Substitutions in a minibinder against a RelE/ParE family toxin

Target sequence: MAYKVVITKEIDEALDRIDEYCIEHFHNYEFAIKVFDEIMKVASFLSENAGKTKKYSKFLYKYVSPDIGYNIYYSVDQINKTVYIEKILSFKEKQ

Starting binder sequence: MNTKEQFQSMNPKELLEFVEARKDDAAKRKEDRAVAVELVAELEEKLKGPETYPMESFYQSGMLRLNLMIIKLLDEAQAAANQ

The two are predicted to dock like this:
Amino acid sequence: MAYKVVITKEIDEALDRIDEYCIEHFHNYEFAIKVFDEIMKVASFLSENAGKTKKYSKFLYKYVSPDIGYNIYYSVDQINKTVYIEKILSFKEKQ
Amino acid sequence: MNTKEQFQSMNPKELLEFVEARKDDAAKRKEDRAVAVELVAELEEKLKGPETYPMESFYQSGMLRLNLMIIKLLDEAQAAANQ
Repeated sequence: MAYKVVITKEIDEALDRIDEYCIEHFHNYEFAIKVFDEIMKVASFLSENAGKTKKYSKFLYKYVSPDIGYNIYYSVDQINKTVYIEKILSFKEKQ
Repeated sequence: MNTKEQFQSMNPKELLEFVEARKDDAAKRKEDRAVAVELVAELEEKLKGPETYPMESFYQSGMLRLNLMIIKLLDEAQAAANQ
């Protein structure tokens, strides 16, 4: 049975920063759109595969996305069958 | 198909390419901006309502963000045209 996938406000804030970065450095939104599309694909994947990626910490799992160069961190509530996408960090950031 | 229907039928990359191709035409720029403003208002209202299936709020939030980006892009094009 598929898990519900919830995007947290932390992700919205991260996407805002990526939008600003894209305009500042690329003068277009192409990468920001790519990141958004990737999160949609990852959310769809996690709805069927919650908790099947590498554990990052006691409470978080990590999905590695080479296509955008980001790690996507999520938690799993098995009781309510819900995935929470908690944060994203670029490969270049301290994990 | 009218412009609003086109906006709603395209994926995000297609929509940005569509808007980018039209942004230097004053009439098309104005039309596309008006549609984006309308969609922002509709999406803001939908996000107040209950979510009926998984990912609905994320999808709606992403489309809201996309239309806000389009407004900003078109306002920049308008400012450039005024110089």

The target was a type II toxin-antitoxin system RelE/ParE family toxin from Bacillota, and the binder was an 83-residue minibinder. The site on the toxin comprised a strand, V5 to T8, and a helical surface carrying hydrophobic residues (L15, I23, Y29, I33, F36, M40) and acidic ones (D12, D16, D19, E24, E30). Nothing was measured at the bench: all structures and effects on binding were computed.

Each mutant was built on the incumbent, the best design up to that point, and compared with it.

The first mutant carried E17Q, at a position in the binder's second helix with no steady target contact. It was predicted to be helpful and became the incumbent. Q17 made no steady contact either. Small changes appeared elsewhere, including binder L66 meeting target I33, but they did not clearly explain the gain.

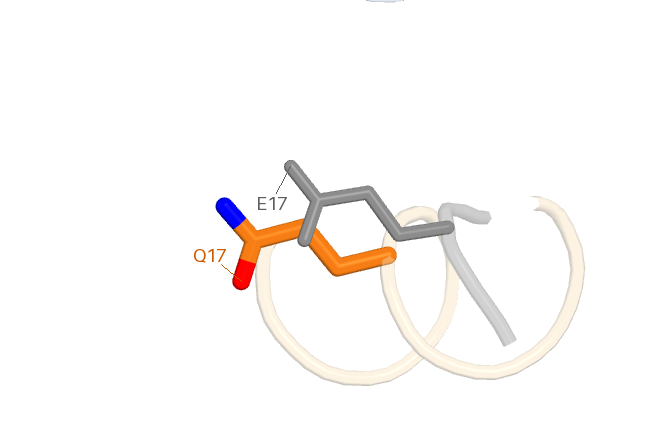
E17Q, with the old side chain in gray and the new in orange; target residues, blue in the close-ups, are too distant to appear here. Here and below, any dashes link polar atoms that lie close in one sampled model; the text counts only contacts that most of the models share.

L16F and R65K came together. Binder L16 had rested on target Y29, E30 and I33, while R65 had touched target L15 and formed salt bridges with D12, D16 and D19. The modelled interaction got stronger, and both were kept. F16 covered Y29 and I33, K65 paired with D12 and D16, and binder Y53 gained a backbone hydrogen bond to target I7. An aromatic ring may suit the Y29 and I33 patch, though neither substitution was tested alone.

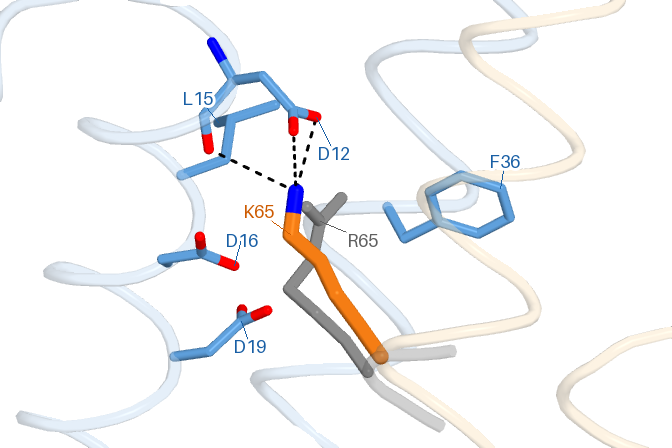
R65K with target D12, L15, D16, D19 and F36.

F16Y and P54Y altered the ring lying on target Y29 and I33 and a loop proline that grazed target V5. The pair was inferior by the score and was dropped. Y16 added target E30 to its neighbors, and Y54 reached target K4 and V6, so lost packing did not account for the decline.

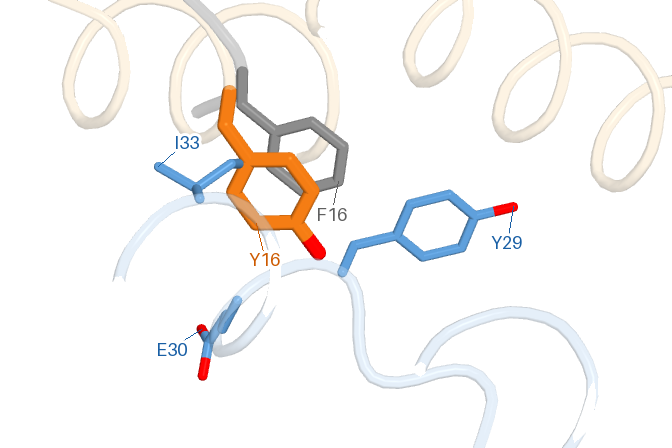
F16Y with target Y29, E30 and I33.

M69V, K72E and L73D changed the binder's fourth helix. M69 had contacted target D19, I23, Y29 and A32; K72 had leaned on target I23 and paired with E24; L73 had touched target Y29. The set was predicted to be severely deleterious and was discarded. V69 retained only I23 and Y29, E72 lost the salt bridge, and D73 stayed against Y29. Reduced packing and extra carboxylates near an acidic surface were both plausible costs.

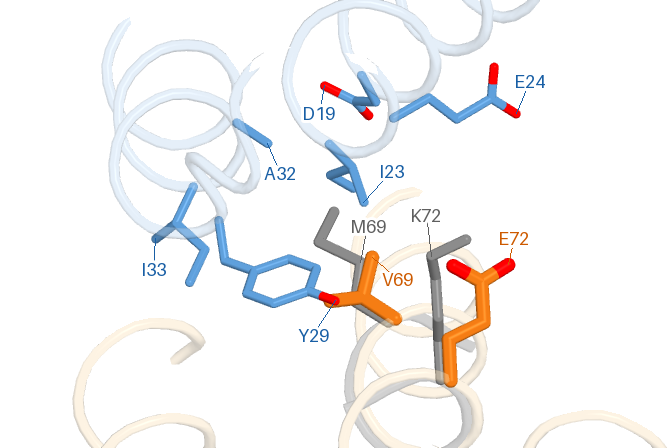
M69V and K72E with target D19, I23, E24, Y29, A32 and I33.

K72D and L73Y again replaced the lysine beside target I23 and E24 and the leucine on target Y29. The modelled interaction got much weaker, and the incumbent stood. Y73 remained on Y29, while D72 only skimmed that ring and lost both former partners. Negative charge near E24 may have contributed.

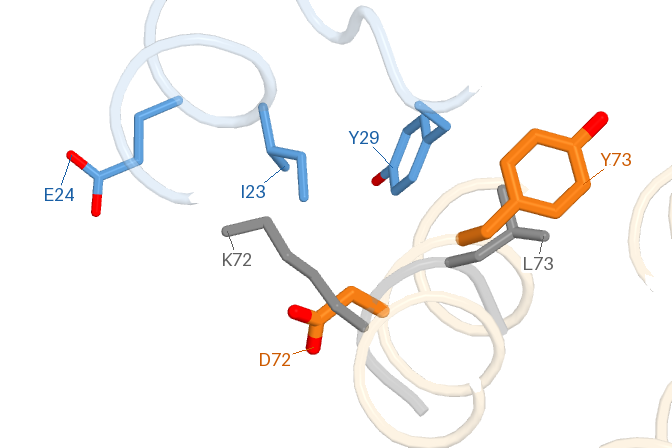
K72D and L73Y with target I23, E24 and Y29.

Y53H changed a binder loop residue that lay against target I7 and D12 and shared a backbone hydrogen bond with I7. It was predicted to be very harmful and was not kept. H53 held no steady contact, and the binder shifted, with its M55 leaving target M40 and its F58 leaving target L15 and F36. In this background, the tyrosine seemed to help seat the loop on the strand.

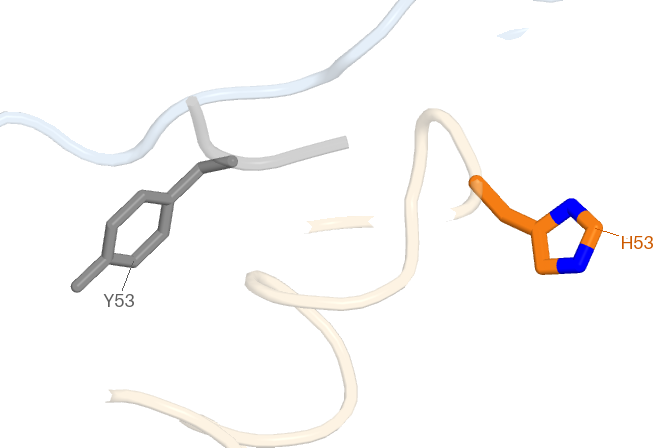
Y53H, with the old binder laid onto the new pose and no target residue near enough to draw.

The next mutant combined E20K, M55T and K65R. Binder E20 had sat near the like charge of target E30, M55 had covered target V5, M40 and A43, and K65 had paired with target D12 and D16. Superior by the score, it became the incumbent. K20 formed a salt bridge with E30, T55 kept V5 but lost the other contacts, and R65 bridged D12 and D19 while touching target L15. Turning repulsion into attraction probably helped, but this mutant could not apportion the credit.

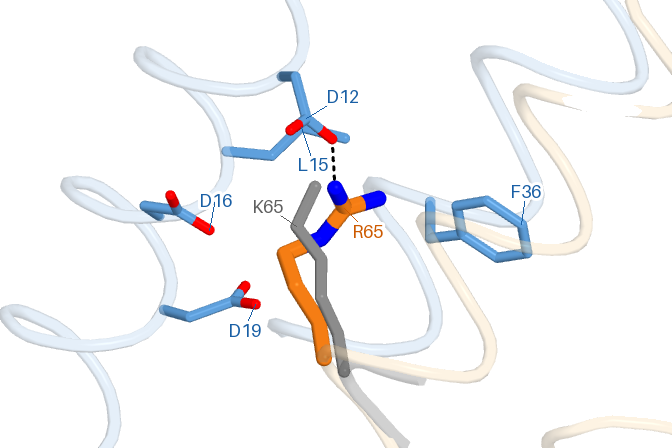
K65R with target D12, L15, D16, D19 and F36.

K72I replaced the lysine that touched target I23 and paired with E24. It was predicted to be neutral, and the incumbent kept K72. I72 only brushed target I23 and Y29. The salt bridge thus looked dispensable, suggesting that the earlier losses involving this position came from the added acid or the accompanying substitutions.

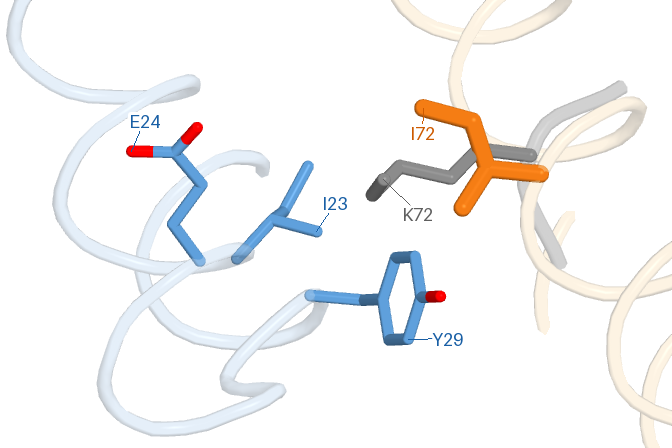
K72I with target I23, E24 and Y29.

F16K, L47W and T52N followed. Binder F16 had lain on target Y29 and I33, whereas L47 and T52 had no steady partners. The mutant was far inferior by the score and was set aside. It could not be placed reliably on the target, leaving no new contacts to interpret. A charge on a hydrophobic patch was one possible cause, though the other substitutions could not be excluded.

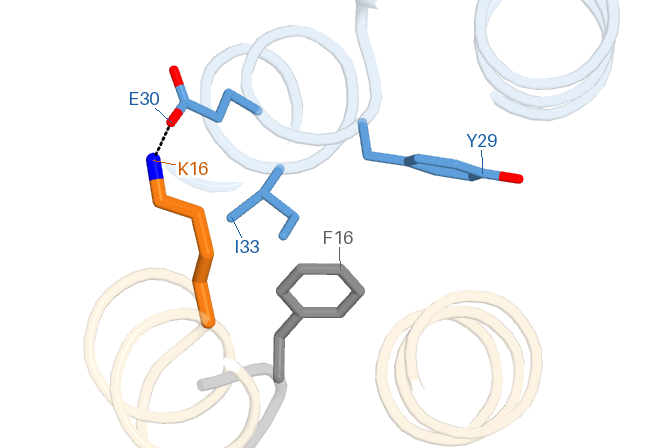
F16K with target Y29, E30 and I33.

K13R changed a second-helix lysine in glancing contact with target I33. The modelled interaction weakened, so K13 stayed. R13 did form a salt bridge with target D37, and the contacts left the loss unexplained.

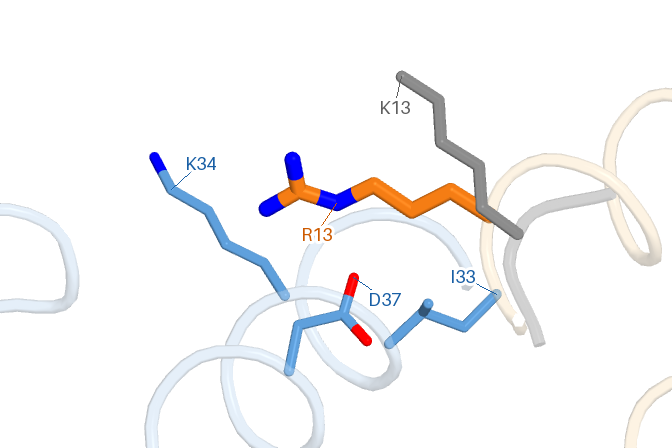
K13R with target I33, K34 and D37.

K20L replaced the binder's salt-bridge partner for target E30. The substitution was predicted to be deleterious and was dropped. L20 made no lasting contact, which suggested that the charge pair was useful in itself, beyond removing the original repulsion.

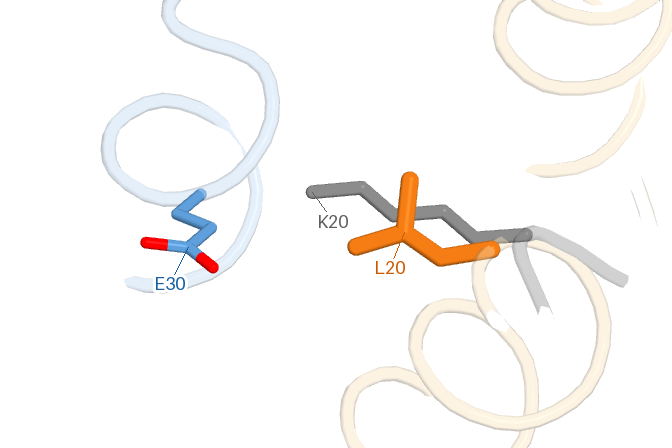
K20L with target E30.

L73Y was then tried alone, at the leucine resting on target Y29. It was predicted to be harmful, and L73 was retained. Y73 still met Y29, but its larger, more polar side chain perhaps fitted less well. The steeper fall alongside K72D hinted at an added cost from the aspartate, although the backgrounds differed.

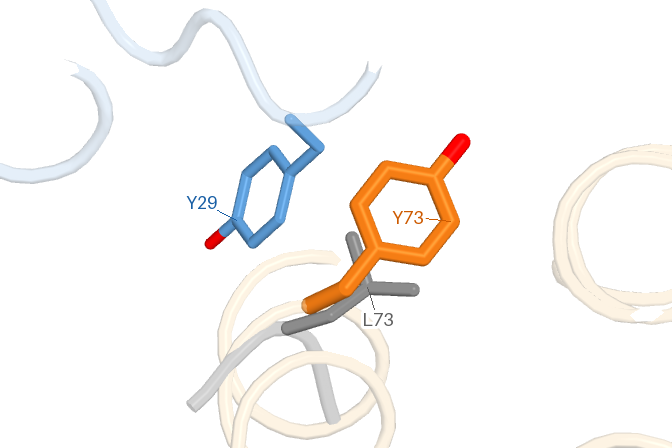
L73Y with target Y29.

K20H, Y59W and R65K were combined. Binder K20 had paired with target E30, Y59 had covered target F36 and M40, and R65 had engaged target D12, L15 and D19. The result was inferior by the score, leaving the incumbent in place. H20 lost E30, W59 kept the same partners, and K65 bridged target D12 and D16 without reaching L15. The missing E30 bridge was a likely contributor, consistent with K20L.

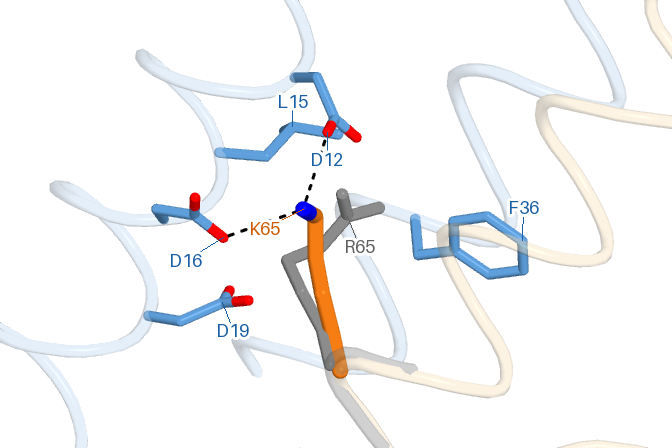
R65K with target D12, L15, D16, D19 and F36.

L66V shortened a fourth-helix side chain that sat against target I33. It was predicted to be beneficial and was carried forward. V66 scarcely reached I33, while binder R65 gained a hydrogen bond to the backbone of target D12. The smaller residue may have let the helix settle more favorably.

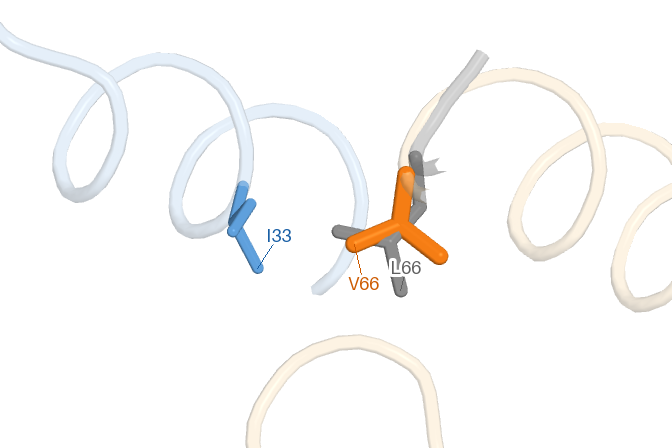
L66V with target I33.

P54T and T55M changed a proline that skimmed target V5 and V6 and a threonine that by then contacted target V5 and I7. The modelled interaction got stronger, and both entered the incumbent. T54 lightly touched V5 and I7, the restored M55 spanned target V5, A43 and S44, and binder Y53 gained packing against I7. Methionine's reach or a loop freed from proline could have been responsible.

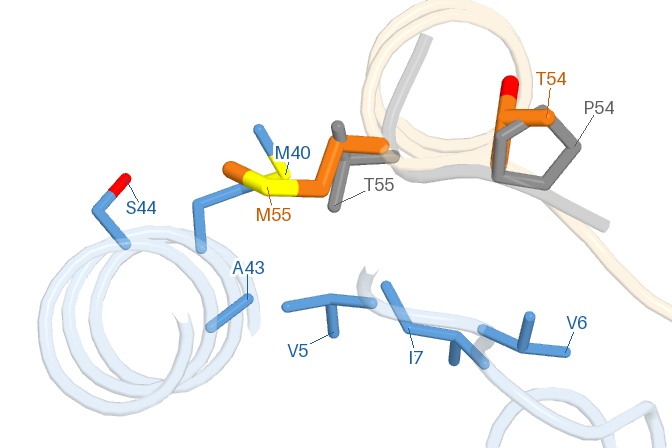
T55M and P54T with target V5, V6, I7, M40, A43 and S44.

Y53H was tried again on this incumbent, where the tyrosine touched target I7, K9 and D12 and hydrogen-bonded to D12 and the I7 backbone. This time it was predicted to be harmless, though no improvement, and Y53 stayed. H53 preserved both hydrogen bonds. The intervening substitutions had perhaps made the loop less dependent on tyrosine.

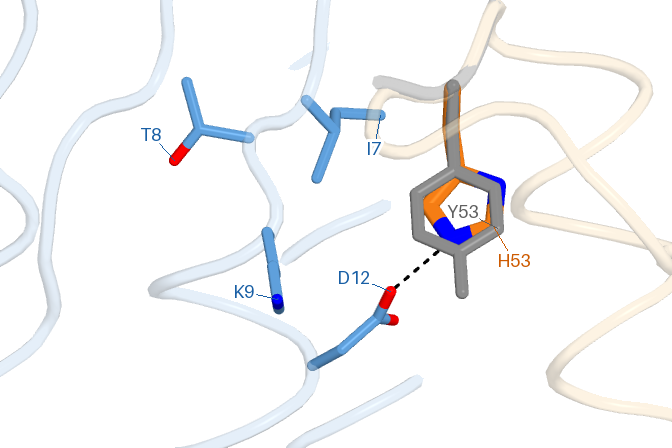
Y53H with target I7, T8, K9 and D12.

The best design overall was the mutant that introduced P54T and T55M. Far superior to the start by the score, with a confidently predicted interface, it differed from the start by L16F, E17Q, E20K, P54T and L66V.

Final binder sequence: MNTKEQFQSMNPKELFQFVKARKDDAAKRKEDRAVAVELVAELEEKLKGPETYTMESFYQSGMLRVNLMIIKLLDEAQAAANQ

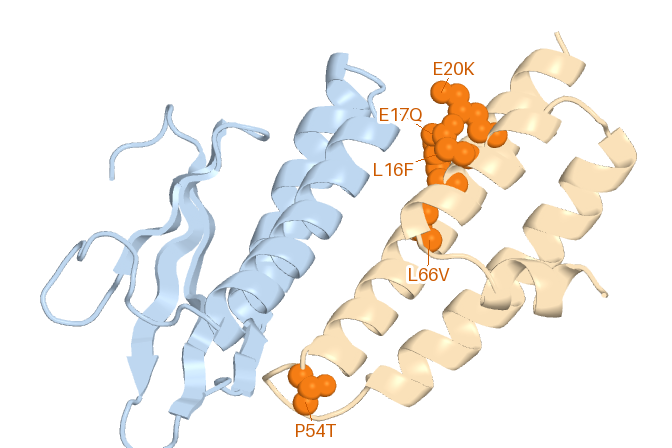
The final complex, with the target pale blue, the binder pale orange and the side chains that differ from the start as orange spheres.

The predictions favored a hydrophobic center with positive charges facing the target's acids. Binder F58, never varied, lay among target I7, I11, L15, F36, I39 and M40, with binder M55 and Y59 alongside. Binder F16, M69 and L73 gathered around target Y29, and valine was preferred to leucine at binder position 66. Lysine was favored at 20, opposite target E30. At 65, facing target D12, D16 and D19, both lysine and arginine appeared in improved mutants, and the best design held arginine. Binder E51 and Y53 secured the loop through backbone hydrogen bonds to target K9 and I7, with histidine tolerated at 53 only when the I7 bond survived.

In the binder, the predictions disfavored giving up K20, or placing tyrosine at 73 or arginine at 13. On the weaker evidence of combined substitutions, they also argued against acids at 72 and 73, a shorter residue at 69 and lysine at 16.